User: An arginine on a strand of my target, a DUF3168 domain-containing protein, faces the acidic side chains of a 69-residue minibinder.

The target is: MIDVSNRVLANIKTYVAETCKNVSNYSSKSPPAFPAVSVVQIDNQDACMDLENSENAVKSVIKIQCYSNKNITESRNIINQCCDAMRQMGYIRSYGPKPVDNASDTNIYRTVARFNRLVSSVNEIEKF

The starting binder is: HHKSSKGLPGGNPEKEEKAYAELAKMSPREREIEINEDSMLLSAYLRQKGMSPSAAEAAGDALLQRMMQ

A model of the two together, with the target as the first chain:
């Protein structure tokens, strides 16, 4: 099965390195410090448009969250960079970027965006 | 005022209620991810306010347990 999630994470990490050092899949663990970026593939669904087409493809859905303990402007700046990197990787943005509220009182300013892309074995390398 | 006098340190009933409405719109996988993030963010906030790591983690875990129900 095609899975580009680690390539996406590595590209985001490189792209934002000057403004954010803490980039990882933070779906099940806390960032060690702020600012931080979480890159999570939330779906990697098989995408067959026609049963007679034998090309392997997946619809990759990526959720990116950016966190700042300073202000929403820093969070927005970082996620805008992430949006640019995702576009260069051939993803289409399906949600955000926008700030999101937290379930408790915090001084952590979070922004979220989601992206999807159809990824096949033929065009996987050209966009990364 | 009612800053979570019955609840968790840093708890906010209004924000928690809004979070439940948003969780209802999510897939099971997205919901699990979001709840873990809310737990993590509360814990991180409490550490910044000077709470010990173990106490901050316990508060985050308590929020997680409440939201999973």

How should I read the outcomes of mutating this binder?

Reply: Every verdict on binding is a prediction drawn from a modeled interface, so structures and outcomes alike are computed, not measured. Each step mutates the running best and is compared with it.

User: What does M67->H in helix 3 do?

Reply: Predicted affinity decreases sharply. M67 rests against target A103, whereas the histidine variant cannot be placed reliably. A polar ring may be a poor partner for alanine's methyl group.

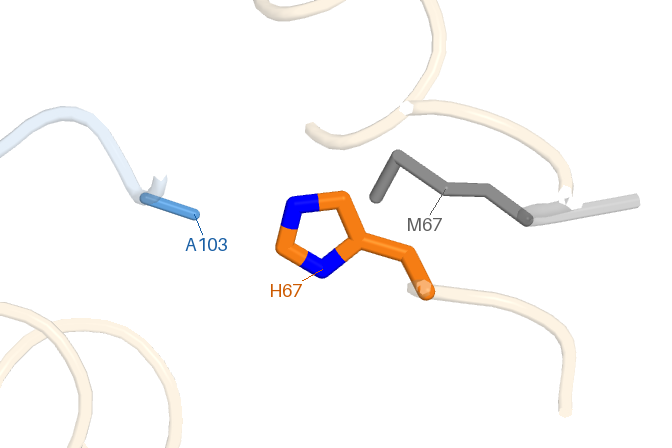
M67->H beside target A103, with the old side chain gray, the new one orange and the target blue. Throughout, dashed lines are the polar contacts of just the one model drawn; the text follows the consensus of the predictions, so the two can differ.

User: How about E30->L with I33->T, in helix 2?

Reply: The pair is predicted to bind more weakly. E30 forms a salt bridge with target R114, and I33 only grazes target I42. The variant's pose is uncertain. Leucine cannot keep the charge pairing, but either mutation could be responsible.

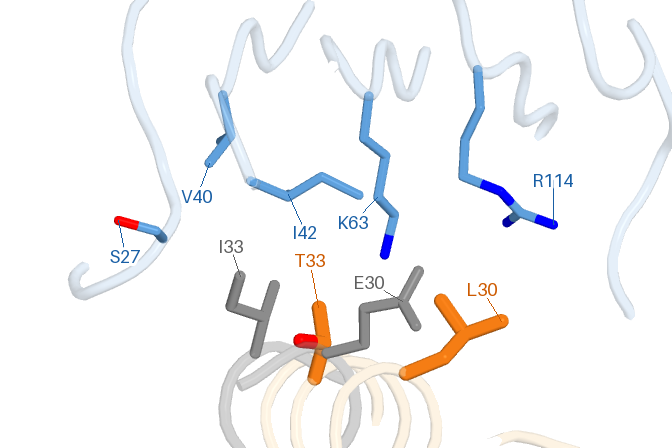
E30->L and I33->T near target S27, V40, I42, K63 and R114.

User: And E16->D in helix 1 with L41->T in helix 2?

Reply: This is computed to be strongly unfavorable. E16 hardly reaches target A103, while L41 lies against target Y67 and R110. No dependable pose emerges. Shrinking the leucine plausibly costs nonpolar contact, though its effect is not isolated.

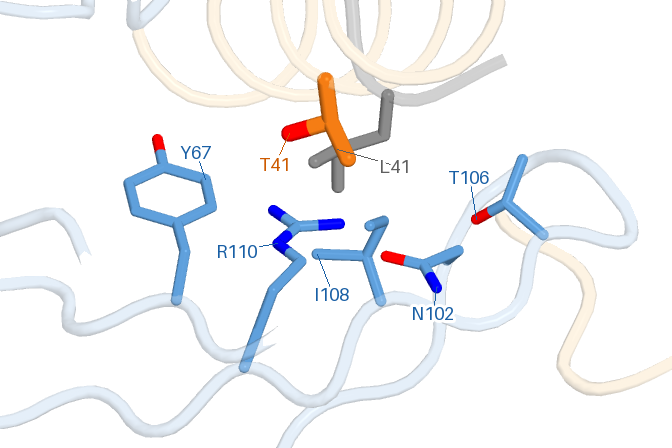
L41->T among target Y67, I108 and R110.

User: What happens with R29->Q in helix 2?

Reply: Predicted affinity increases, and this becomes the running best. R29 hydrogen-bonds to the backbone of target I42, whereas Q29 has no consistent partner in this model. Elsewhere, binder E37 gains packing against target Y67. These contacts do not clearly explain the gain.

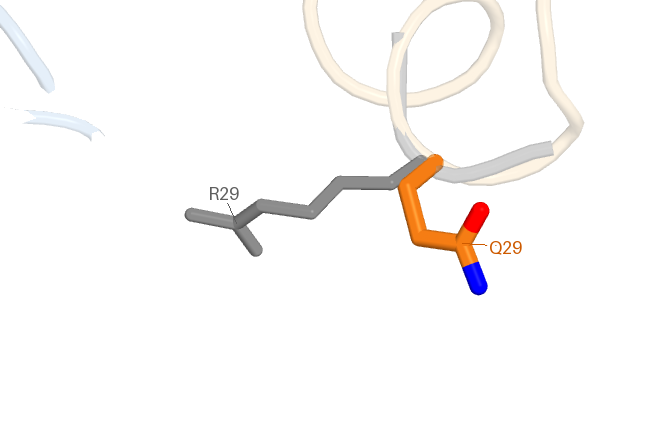
R29->Q with the old binder laid onto the new pose, and no target residue close enough to draw.

User: What about E34->D with D38->L, both in helix 2?

Reply: The variant is predicted to bind far more weakly. D34 keeps the salt bridge to target R110 and adds one to target K63. L38 touches target N102 and R110, but gives up aspartate's bridge to that arginine and its hydrogen bond to the target A103 backbone. Those polar losses are the likelier cause.

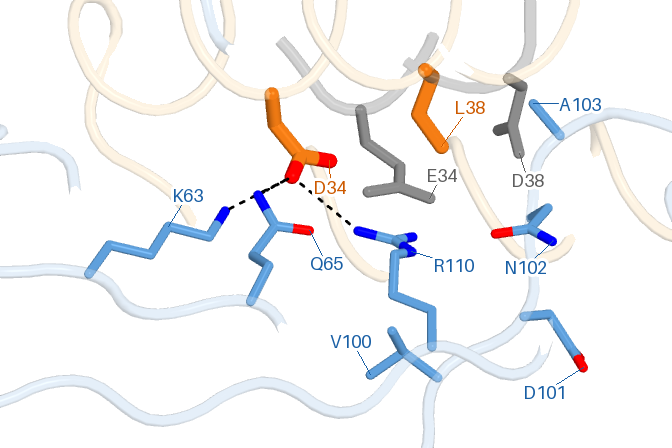
D38->L and E34->D near target K63, N102, A103 and R110.

User: How does E37->I in the same helix fare?

Reply: Predicted affinity is about unchanged, so the running best stays. Hydrogen bonds to target Q65 and Y67 give way to packing against target R110. Binder E30 and E34 gain bridges to target K63, while binder K15 loses its bridge to target D105. The changes may roughly cancel.

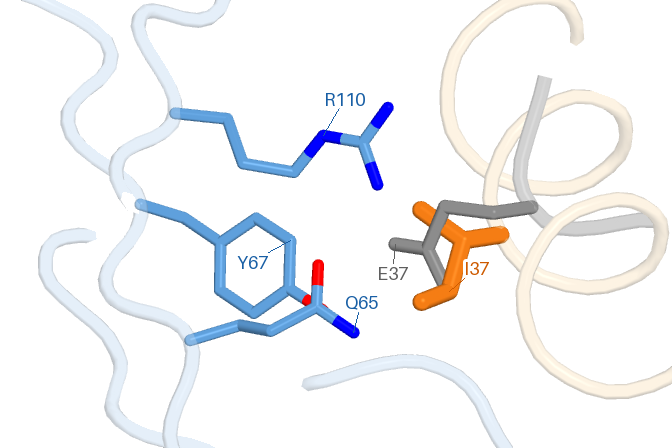
E37->I beside target Q65, Y67 and R110.

User: And L42->F, further along helix 2?

Reply: It is computed to be very unfavorable. L42 sits against target S104 in the starting model, and the phenylalanine variant finds no trustworthy pose. The ring may be too bulky beside this target loop.

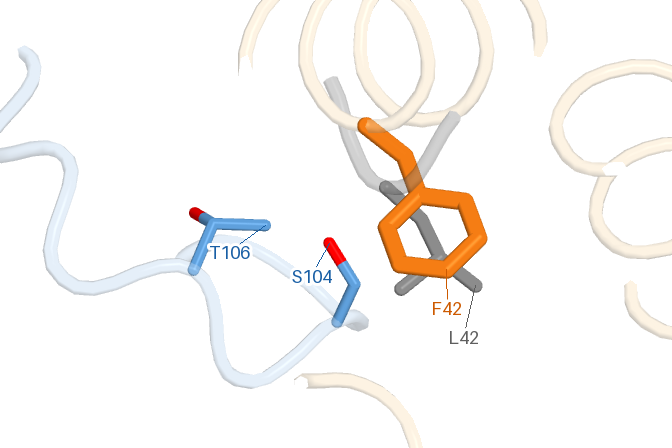
L42->F next to target S104 and T106.

User: What comes of M40->T with Y45->K, also in helix 2?

Reply: Predicted affinity falls steeply. M40 contacts target K29 and S30, while Y45 covers target D105, T106 and N107 on another loop. The variant's placement is unreliable. Both loops may favor large, uncharged partners, but the two effects cannot be separated.

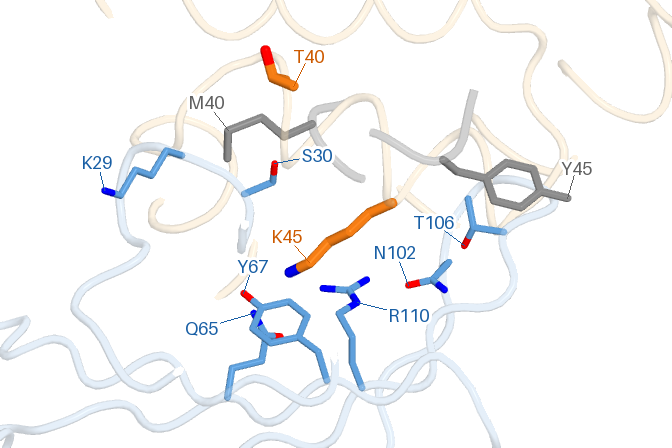
M40->T and Y45->K, laid onto the earlier design's pose, near target K29, S30, Y67 and T106.

User: What does N12->S do in the loop before helix 1?

Reply: Predicted affinity decreases. N12 touches target S104 and D105 and hydrogen-bonds to the latter, while serine keeps only the D105 packing. It is probably too short for that bond, and new contacts from binder K15 and R47 apparently do not compensate.

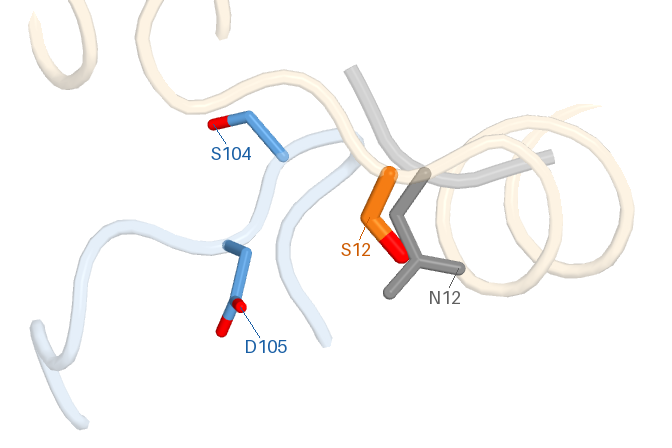
N12->S beside target S104 and D105.

User: How about E37->T with D38->E in helix 2?

Reply: The pair is predicted to bind more tightly and joins Q29 in the running best. T37 drops the hydrogen bonds to target Q65 and Y67 and nestles against target Y67 and R110. E38 preserves aspartate's bonds to target R110 and the A103 backbone, and also reaches target N102. Binder E16 gains a backbone hydrogen bond with target A103, and binder E30 a bridge to target K63. A compact residue beside a longer acid may fit better here.

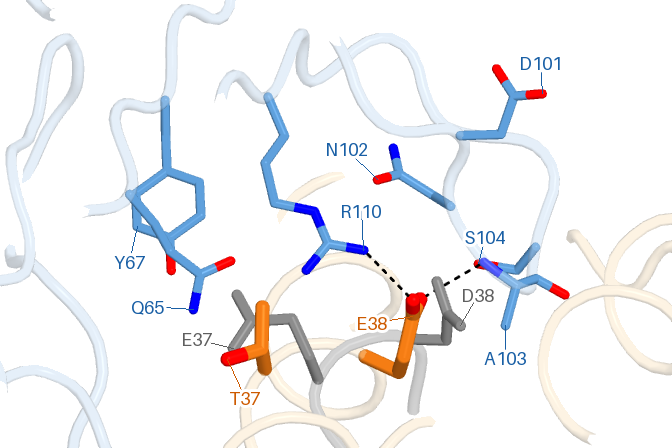
D38->E and E37->T among target Q65, Y67, N102, A103 and R110.

User: And E34->K with M40->A in that helix?

Reply: Much weaker binding is predicted. E34 pairs with target K63 and R110, and M40 lies against target S30, P31 and Y67. The variant cannot be positioned with confidence. Charge repulsion from lysine and lost packing from alanine could both contribute.

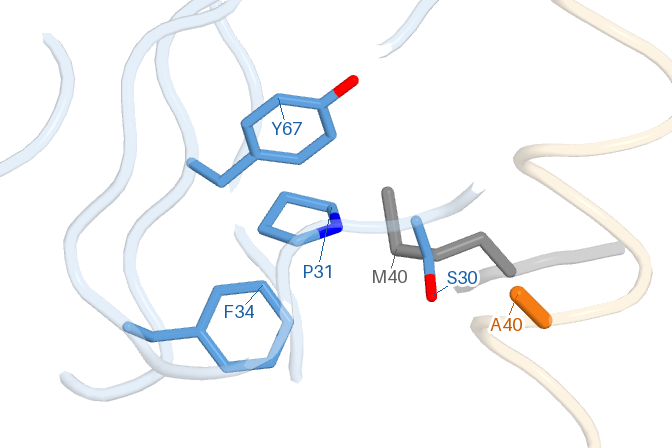
M40->A near target S30, P31, F34 and Y67.

User: What about E16->Y with K18->G in helix 1?

Reply: Together they are computed to be highly unfavorable. Y16 touches target A103 without the former backbone hydrogen bond, and G18 loses lysine's salt bridge to target D101. Binder N12 also loses its hydrogen bond to target D105. Glycine may loosen the helix, or tyrosine may displace it.

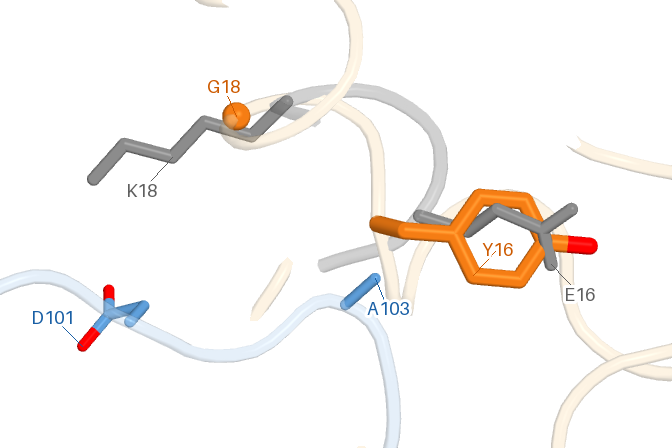
E16->Y and K18->G beside target D101 and A103.

User: What does T37->E do in helix 2?

Reply: Predicted affinity decreases greatly. Glutamate recovers its hydrogen bonds to target Q65 and Y67, but threonine's packing against target Y67 and R110 disappears, as do the bridges from binder K18 and E30 to target D101 and K63, respectively. This isolates threonine's value when binder E38 is present, perhaps because adjacent glutamates crowd or repel each other.

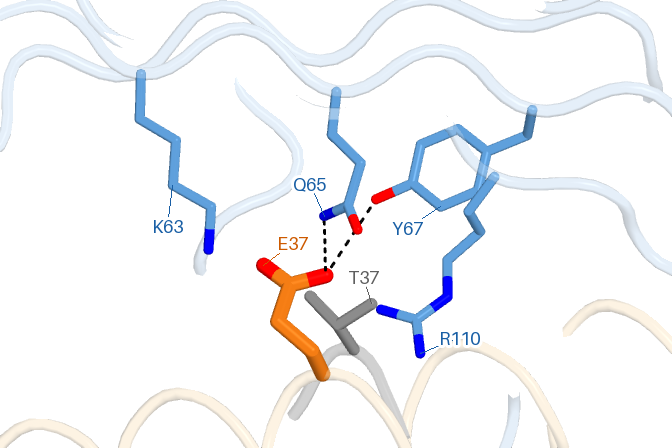
T37->E among target K63, Q65, Y67 and R110.

User: How do K15->A in helix 1 and E30->A in helix 2 fare?

Reply: This variant is predicted to bind much more weakly. A15 still touches target A103 but cannot pair with target D105. A30 loses the bridges to target K63 and R114, along with contact to target I42. Removing charge pairs from separate patches probably explains the drop, though each mutation's share is unknown.

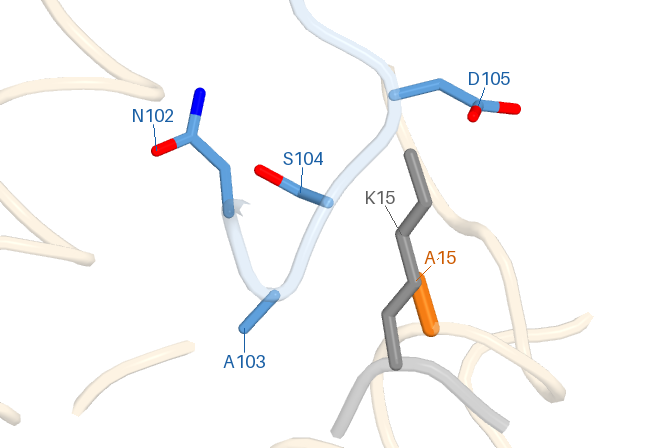
K15->A beside target N102, A103, S104 and D105.

User: And K18->N in helix 1 with E34->D in helix 2?

Reply: Predicted affinity holds roughly level, and neither is carried forward. N18 loses the bridge to target D101, while D34 keeps those to target K63 and R110. This suggests that the D101 bridge is dispensable and either acid serves at binder position 34, pointing to D38->L as the earlier problem.

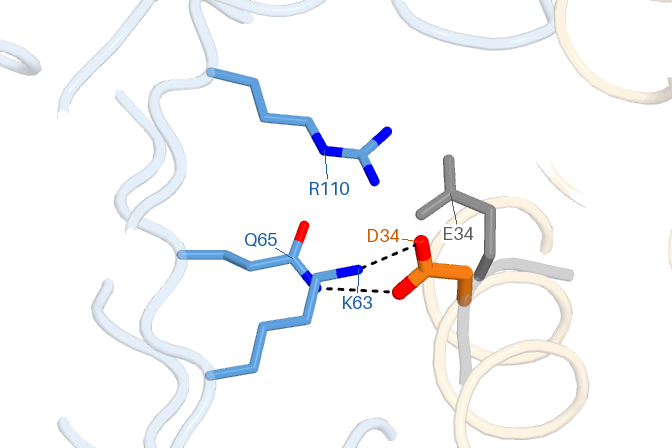
E34->D near target K63, Q65 and R110.

User: What happens with L8->E in the N-terminal loop and I33->L in helix 2?

Reply: The pair is computed to be favorable and becomes the running best. Neither residue at binder position 8 makes lasting target contact. L33 keeps isoleucine's contact with target S27 and trades target I42 for V40, while binder L42 regains target S104. Leucine's shape may suit this patch better, but a contribution from E8 cannot be excluded.

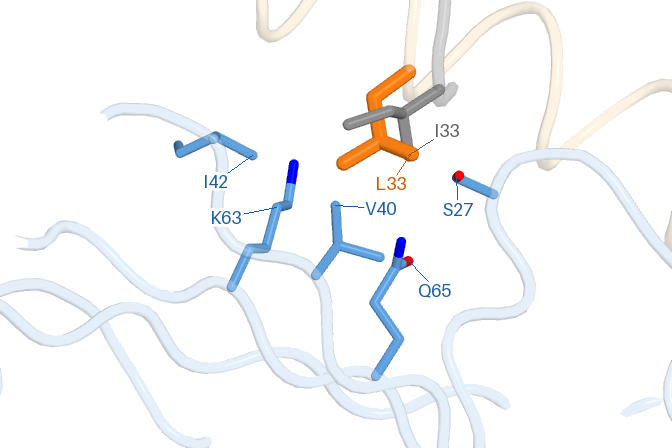
I33->L among target S27, V40 and I42.

User: Which design is best overall?

Reply: The one carrying L8->E, R29->Q, I33->L, E37->T and D38->E. It is predicted to bind far more tightly than the start, with a confidently modeled interface.

Its sequence is: HHKSSKGEPGGNPEKEEKAYAELAKMSPQERELEINTESMLLSAYLRQKGMSPSAAEAAGDALLQRMMQ

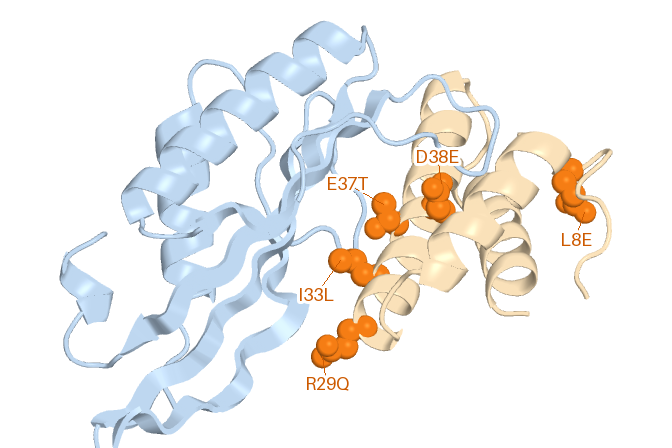
The whole final complex, with the target pale blue, the binder pale orange and side chains that differ from the start as orange spheres.

User: So what does this target want from a binder?

Reply: The predictions favor acids on helix 2 facing the target's basic strand residues: binder E30 toward target K63 and R114, and binder E34 (or aspartate) and E38 toward target R110. Between them, they favor compact T37 against target Y67, and probably L33 against target V40.

Large, uncharged side chains supply the surrounding packing, with binder M40 and L41 at target Y67, binder L42 and Y45 along the target's S104 to I108 loop, and binder M67 at target A103. Target D105 takes a hydrogen bond from binder N12 and a salt bridge from binder K15.

The predictions disfavor histidine at binder position 67, phenylalanine at 42, serine at 12 and glutamate at 37 beside E38. Less certainly, since the evidence comes from paired mutations, they also disfavor removing or reversing the charges at 15, 30, 34 and 38, shrinking 40 or 41, placing lysine at 45, and combining tyrosine at 16 with glycine at 18.